# Fitting a nanobody to a helical patch on bacterial calpastatin

How do you grip a surface where greasy and charged side chains sit side by side? This site on a bacterial protein annotated as calpastatin mixes isoleucine, leucine and threonine with lysine and glutamate, mostly on helices. A binder has to cover the nonpolar parts without stranding a charge away from water.

Target sequence: MTNNNSYQDLYNLQRFVDAQEKVYKTVIDELKNAKKSSHWMWFIFPQINGLGKTSTSIFYSIKSIQEAKQYINHDLLGKRLKECVTILLTIEETSSEKIFGFPDCMKLKSSLTLFSEISDSDSIFYQGLNKFFRGSKDEKTLQILSTLER

Starting nanobody: QVQLQQSGGGLVQAGGSLRLSCAASGRTDLIIYIGWFRQAPGKEREFVGGIDFIPSTTTYADSVRGRFTISRDDAKATVYLQMNSLKPEDTAVYYCATARRVKGLTKPESYGIWGQGTQVTVSS

Backbone model:
């Protein structure tokens, strides 16, 4: 079977697939135990570009609204993001700081804000903001999104 | 939100088989775990088995292990309980339910939405 060259990963979403491949089971286990204890925040709960300054945070940042839409509609990545949020909505713990620590709890808020803005008003992302942040959105994320082409 | 509609059940002779269905509708994207319980007359609901959606794994009570199998059809948003080698002691009303917790899943208190129940009667 010859390789088909019609596939094109316009936004290099493969970087997330690669990062998650070795750790996704660990991510699920930590979320179910209501305690993040290893390093995966940047590529499991991606945030809009312009918030972090390290090379790692820039590499895994979402660069456009179009990239965010491709991410959430991706068969693997979108499914996994929704799985992670569904676990968070199901666990009894209501403090994002207890689950993620600082500053990762702020990255959760930023990521949920990003994906709630490109989803329906009753999305699991907004439900996550309600549960952990009293419905409050990350204002810097909103500012950045307001400058981007939709 | 989520609704569960059960089907299947009925009367069967010992050694026979039945398949119960639990069809989910509404916010099926919120389902993390489906448990099966049964309740015989005068008894409390007891755990039969369940299926975790994240990751996809199954768990069974000792009394049914090897005889019952839980599966799912994601396209139909339906979970099945295949019951083989049925015994008179399996006679009960069977319920499916969605979990509202990630732990203590053998306990009915860990479940939020319940199906309506279906009678299974196993004659000797």
């Amino acid at each position: 079977m010859t390789n088909n060259n019609s596939y094109q990963d316009l936004y290099n979403l493969q970087r997330f697939v690669d990062a998650q491949e070795k750790v996704y089971k660990t991510v699920i286990d930590e979320l179910k135990n209501a305690k993040k204890s290893s390093h995966w925040m940047w590529f499991i709960f991606p945030q809009i570009n312009g918030l972090g300054k390290t090379s790692t945070s820039i590499f895994y940042s979402i660069k456009s609204i179009q990239e965010a839409k491709q991410y959430i509609n991706h068969d693997l990545l979108g499914k996994r993001l929704k799985e992670c949020v569904t676990i968070l909505l199901t666990i009894e713990e209501t403090s994002s700081e207890k689950i993620f620590g600082f500053p990762d709890c702020m990255k959760l808020k930023s990521s949920l804000t990003l994906f709630s803005e490109i989803s329906d008003s009753d999305s699991i992302f907004y439900q996550g903001l309600n549960k952990f942040f009293r419905g409050s959105k990350d204002e810097k994320t909103l500012q950045i999104l307001s400058t981007l082409e939709r | 939100q989520v609704q569960l509609q059960q089907s299947g059940g009925g009367l069967v002779q010992a050694g026979g088989s039945l398949r119960l269905s639990c069809a989910a509708s509404g916010r099926t994207d919120l389902i993390i775990y489906i448990g099966w319980f049964r309740q015989a007359p005068g008894k409390e609901r007891e755990f039969v088995g369940g299926i975790d959606f994240i990751p996809s794994t199954t768990t069974y009570a000792d009394s049914v292990r090897g005889r019952f199998t839980i599966s799912r059809d994601d396209a139909k948003a339906t979970v099945y309980l295949q019951m083989n080698s049925l015994k008179p002691e399996d006679t009960a009303v069977y319920y499916c339910a969605t979990a509202r917790r990630v732990k203590g899943l053998t306990k009915p208190e860990s479940y939020g939405i319940w199906g309506q129940g279906t009678q299974v009667t196993v004659s000797s």

Numbering runs sequentially along each chain, not by an antibody scheme. Every structure and binding verdict here is computed, with no experiment behind it.

At the start, the nanobody's CDR1 sets Ile32 against the target's Thr90, CDR2 pairs Asp52 with the target's Lys32, and CDR3 pairs Arg101 with the target's Glu92. Each step alters the incumbent, meaning the best design so far, and all substitutions are in the binder.

## Step 1: Arg27Tyr, Ile32Leu, Arg100Thr

The predicted verdict on these substitutions is strongly destabilizing for binding. In the incumbent, Arg27 hydrogen-bonds to the backbone of target Asp122, Ile32 rests on target Thr90, and Arg100 grazes that same threonine. The variant removes two positive charges and moves the branch point of side chain 32. It has no reliable docked arrangement, so the blame can't be divided.

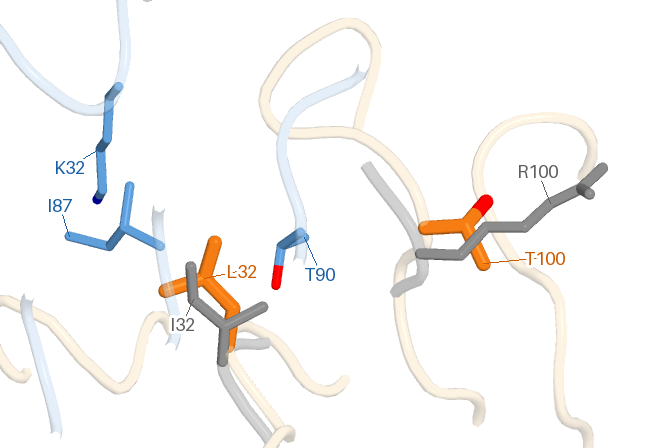
Ile32Leu and Arg100Thr near target Lys32, Ile87 and Thr90, with old side chains gray, new ones orange and target residues blue. Throughout, dashed lines are the polar contacts of just the one model drawn; only those that persist from model to model count as bonds in the text.

## Step 2: Arg101Gln

Relative to the incumbent, Arg101Gln makes the predicted interaction neither stronger nor weaker. Arginine forms a salt bridge with target Glu92, whereas glutamine only brushes Glu92 and Thr90. The bridge seems to be worth little, perhaps because water competes well for both charges. The starting design stays.

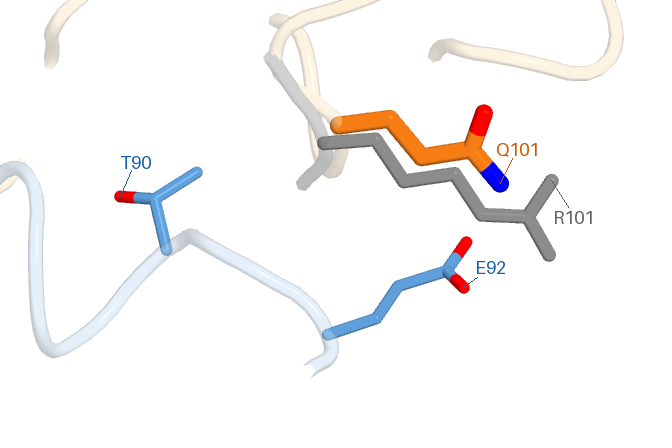
Arg101Gln beside target Thr90 and Glu92.

## Step 3: Arg27Lys, Ile54Arg, Arg100Thr

Carrying these substitutions, the modelled complex appears far less stable than the incumbent. Binder Ile54 normally lies against target Ile28, Ile87 and Glu83, its backbone hydrogen-bonded to target Lys32. Arginine might seem a good partner for Glu83, but it also brings a charge to two isoleucines. That is a plausible cost, though the other substitutions may contribute and the variant can't be placed with confidence.

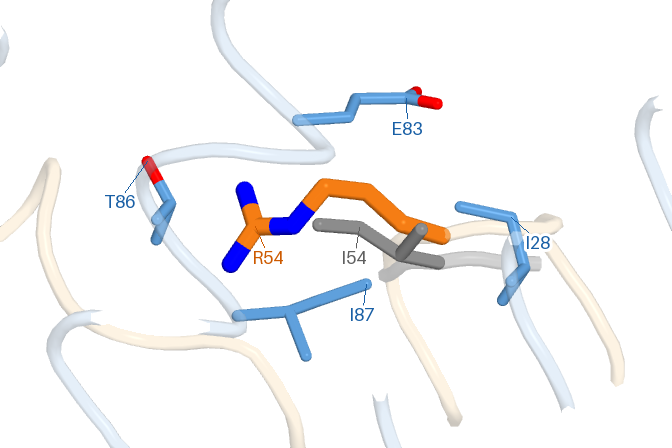
Ile54Arg among target Ile28, Glu83, Thr86 and Ile87.

## Step 4: Leu30His, Ile32Leu, Val102Ser

It seems from the prediction that this variant binds much less strongly than the incumbent. Binder Leu30 skims target Thr86, Leu89, Ile124 and Gln127, while binder Val102 covers target Thr90 and Ile91. Histidine and serine make both positions more polar, probably a poor trade against so much hydrocarbon. No dependable binding mode emerges, and Ile32Leu remains a suspect too.

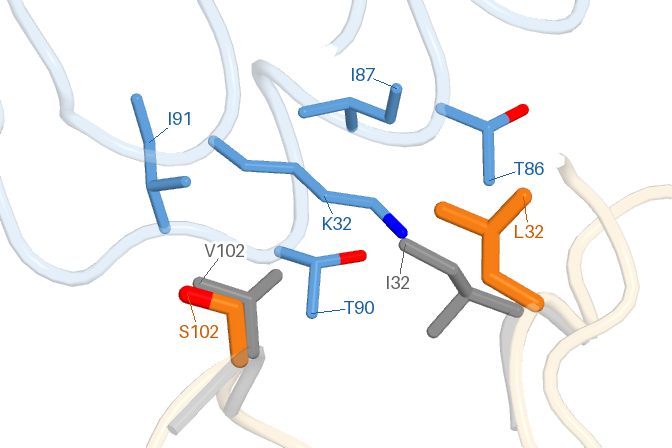
Val102Ser and Ile32Leu, laid onto the incumbent's pose, near target Ile87, Thr90 and Ile91.

## Step 5: Ile32Met, Arg101Lys, Lys103Glu

This mutant is expected to bind far less avidly than the incumbent, and its placement is uncertain. Since step 2 shows that Arg101 is replaceable, suspicion falls on the other two. Methionine swaps a compact contact with target Thr90 for a flexible chain, and glutamate reverses a charge at the fringe of target Lys32 and Asn33.

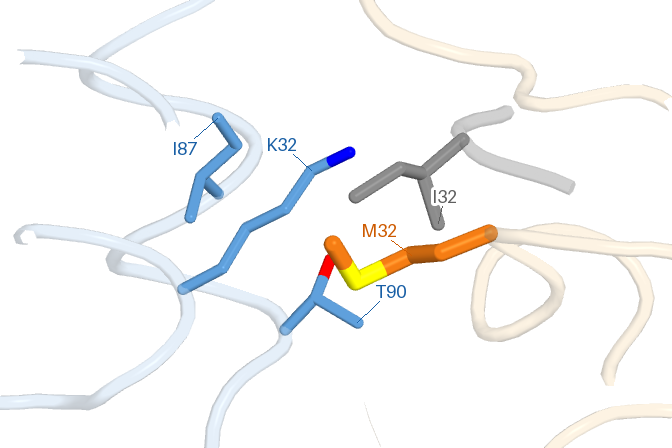
Ile32Met near target Lys32, Ile87 and Thr90.

## Step 6: Ile32Val, Val102Phe

The computed verdict on this pair is strongly stabilizing, and it becomes the incumbent. Binder Phe102 keeps valine's contacts with target Thr90 and Ile91 and extends to target Lys32, whose methylene chain is a reasonable surface for a ring. Binder Val32, though smaller than isoleucine, now meets target Ile87 as well as Thr90.

The rest of the interface adjusts too. Binder Arg27 hydrogen-bonds to target Gln127, and binder Leu30 settles against target Leu89. Broader nonpolar coverage probably explains the gain, but this step alone can't apportion it.

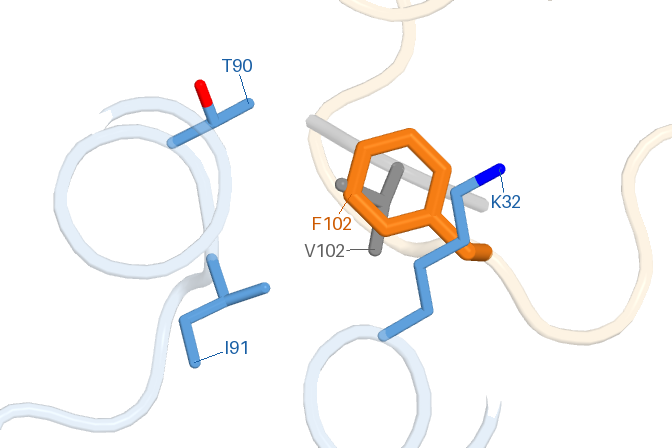
Val102Phe against target Lys32, Thr90 and Ile91.

## Step 7: Arg27Lys, Asp52Tyr, Ile54Met

Relative to the new incumbent, these substitutions make the predicted interaction much weaker, leaving no trustworthy pose. Each alters a working contact: Arg27 with target Gln127, Asp52 with target Lys32, and Ile54 with target Ile28, Glu83, Thr86 and Ile87. Tyrosine can't replace the aspartate's salt bridge, which makes it a likely culprit, though not an isolated one.

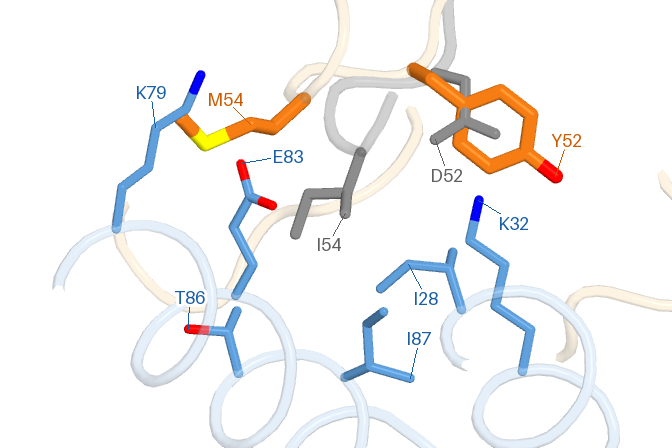
Ile54Met and Asp52Tyr, laid onto the incumbent's pose, near target Ile28, Lys32, Glu83 and Ile87.

## Step 8: Ile54Tyr, Arg100Pro

With this pair, the modelled complex appears far less stable than the incumbent, and its geometry is unresolved. Tyrosine may be too bulky for the spot Ile54 occupies between the target's helices. Meanwhile, binder Arg100 makes the incumbent's salt bridge to target Glu92. Proline removes that charge and a backbone NH, and constrains CDR3. Either substitution could be enough.

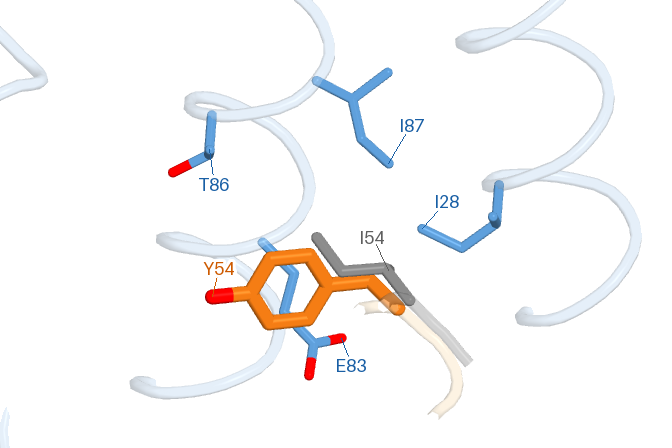
Ile54Tyr near target Ile28, Glu83, Thr86 and Ile87.

## Step 9: Val32Ile, Arg101Lys

This variant seems, in the model, to bind about as strongly as the incumbent, which stays. Binder Ile32 touches target Ile87 and Thr90 just as valine does. Lys101 gives up arginine's contact with target Glu92 at no evident cost. Because restoring isoleucine leaves the gain of step 6 intact, Phe102 is probably its main source.

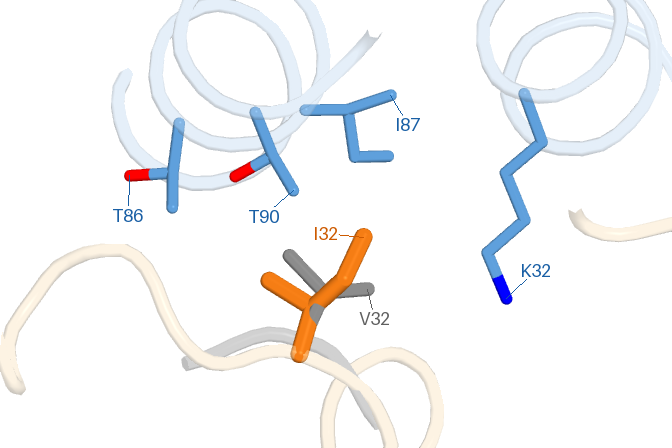
Val32Ile beside target Lys32, Thr86, Ile87 and Thr90.

## Step 10: Leu30Met, Arg101Thr

The double mutant is predicted to bind less avidly than the incumbent. Binder Met30 still meets target Leu89, but the backbone hydrogen bond from Leu30 to target Thr90 is gone. Thr101 only grazes target Thr90 and Glu92, and the contact with target Ile87 passes from binder Val32 to Phe102. Given the tolerance at position 101 so far, a shift in CDR1 is the likelier cause.

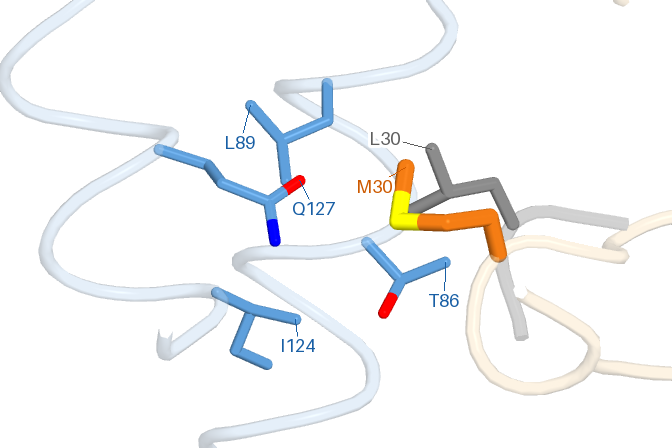
Leu30Met near target Thr86, Leu89, Ile124 and Gln127.

## Step 11: Leu30Phe, Val32Leu

The prediction classes this pair as strongly destabilizing. Yet binder Phe30 keeps the contact with target Leu89 and the backbone bond to Thr90, and binder Leu32 still reaches target Ile87 and Thr90. The visible loss is the hydrogen bond from binder Arg27 to target Gln127. Larger side chains may push CDR1 out of position, but the contacts don't fully explain so large a drop.

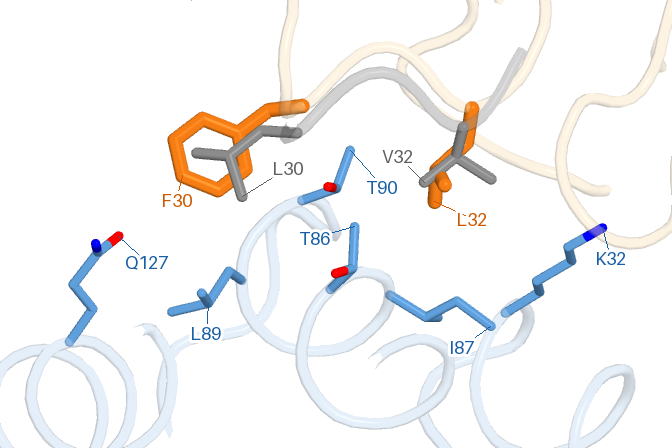
Val32Leu and Leu30Phe near target Ile87, Leu89, Thr90 and Gln127.

## Step 12: Asp29Glu, Leu30Ile, Arg101Asn

Relative to the incumbent, these substitutions make the predicted interaction stronger, and all three are carried forward. Binder Asp29 merely skirts target Thr86 and Ile124, but glutamate, one methylene longer, hydrogen-bonds to target Gln127. Ile30 preserves both the Leu89 contact and the backbone bond to Thr90, while Asn101 sits only lightly against target Glu92. The new hydrogen bond is an attractive explanation, although Glu29 is never tested alone.

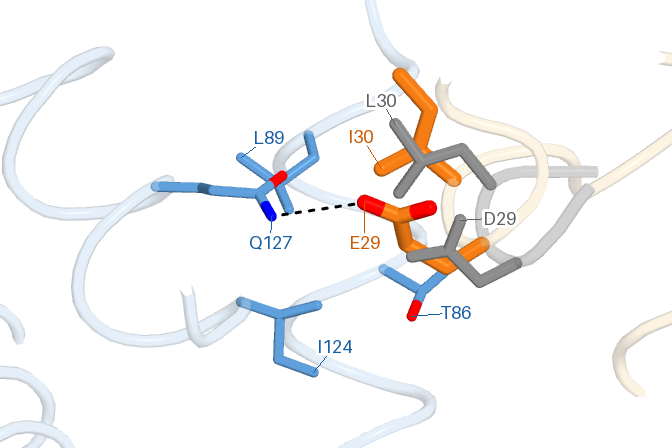
Leu30Ile and Asp29Glu near target Thr86, Leu89, Ile124 and Gln127.

## Step 13: Ile30Thr, Ala99Thr, Phe102Ala

Carrying these changes, the computed complex appears far less stable than the incumbent, with no convincing docking. Alanine strips away the ring that covers target Lys32, Thr90 and Ile91. Thr30 keeps isoleucine's branching but offers a hydroxyl to target Leu89, and Thr99 adds bulk at the edge of target Thr90. Lost nonpolar surface is the most natural reading.

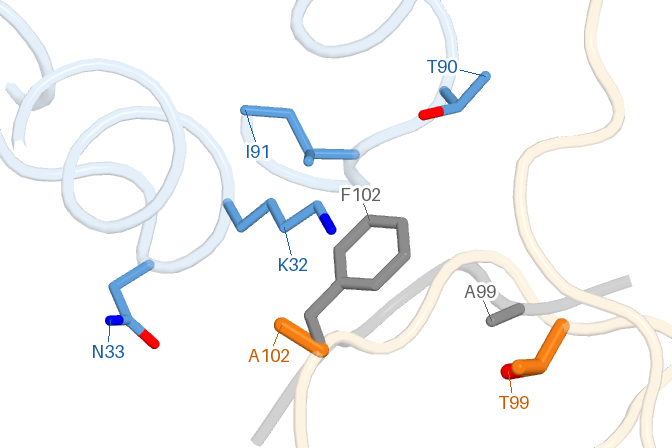
Phe102Ala and Ala99Thr near target Lys32, Asn33, Thr90 and Ile91.

## Step 14: Arg27Leu, Pro55Tyr, Phe102Gln

This variant looks, by prediction, to bind much more weakly than the incumbent. Leucine can't make the hydrogen bond from Arg27 to target Gln127, and glutamine puts a polar amide where the ring meets target Ile91. Replacing Pro55, which is just within reach of target Lys32, may also reshape CDR2. Without a credible pose, these effects can't be separated.

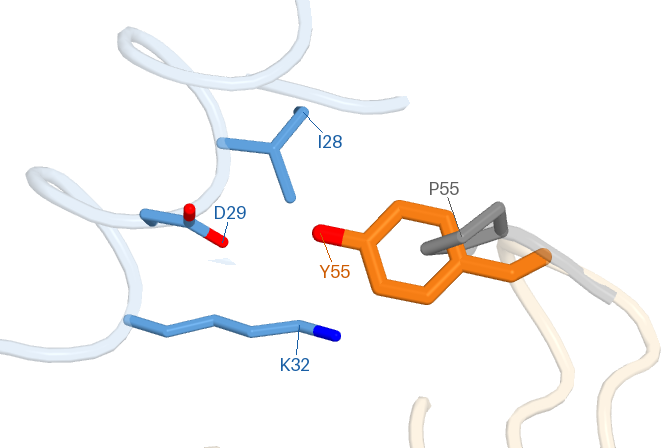
Pro55Tyr, laid onto the incumbent's pose, near target Ile28, Asp29 and Lys32.

## Step 15: Asp52Leu, Lys103Asn

This mutant is expected to bind far less avidly than the incumbent, and again it finds no settled position. Leucine is close to aspartate in size but leaves target Lys32 without its salt-bridge partner. Asparagine shortens the side chain that rests on target Asn33. The lost charge pair seems the likelier cause, consistent with step 7.

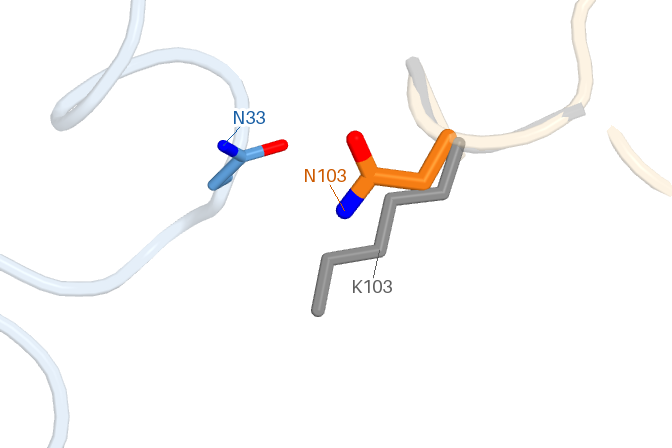
Lys103Asn, laid onto the incumbent's pose, beside target Asn33.

## Step 16: Gly104Asp

The predicted verdict on Gly104Asp is stabilizing, and it is kept. Neither glycine nor aspartate makes a lasting contact with the target, so the effect appears indirect. Binder Asn101 closes in on target Glu92, while binder Phe102 lets go of target Thr90 and binder Lys103 leaves target Asn33. Replacing a flexible glycine may bias CDR3 toward a useful shape, but the contacts alone don't establish why it helps.

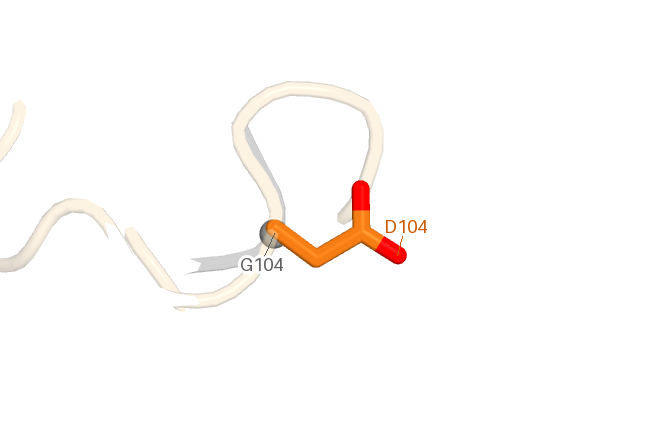
Gly104Asp, with no target residue close enough to be drawn.

## The resulting design

The best design overall comes from step 16 and carries Asp29Glu, Leu30Ile, Ile32Val, Arg101Asn, Val102Phe and Gly104Asp. Its interface is modelled with confidence, and it is predicted to bind far better than the starting nanobody.

Final sequence: QVQLQQSGGGLVQAGGSLRLSCAASGRTEIIVYIGWFRQAPGKEREFVGGIDFIPSTTTYADSVRGRFTISRDDAKATVYLQMNSLKPEDTAVYYCATARNFKDLTKPESYGIWGQGTQVTVSS

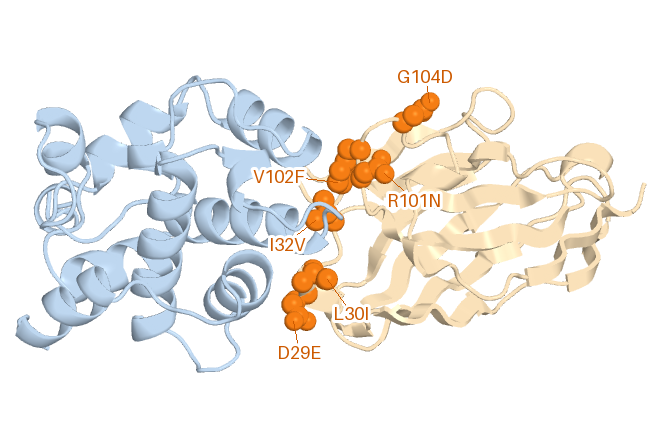
The final complex, with the target pale blue, the binder pale orange and side chains that differ from the start as orange spheres.

## What this target wants from a binder

The predictions favor compact aliphatic side chains along the target's Thr86, Ile87, Leu89 and Thr90. That means isoleucine or leucine at binder position 30, with its backbone bonded to Thr90, valine or isoleucine at 32, and isoleucine at 54. Position 102 does best with phenylalanine, spanning target Lys32 and Ile91.

Around that core, they favor binder Asp52 paired with target Lys32, and binder Arg27 and Glu29 hydrogen-bonded to target Gln127. Target Glu92 is held by the backbone of binder Arg100 and by Asn101, and position 101 needs no positive charge. Aspartate is preferred over glycine at binder position 104, despite lying outside the interface.

The things to avoid are less certain, since each comes from combined substitutions. They are small or polar residues at binder position 102, polar, aromatic or flexible ones at 30, leucine or methionine at 32, longer or bulkier ones at 54, and loss of Asp52, Arg27 or Arg100.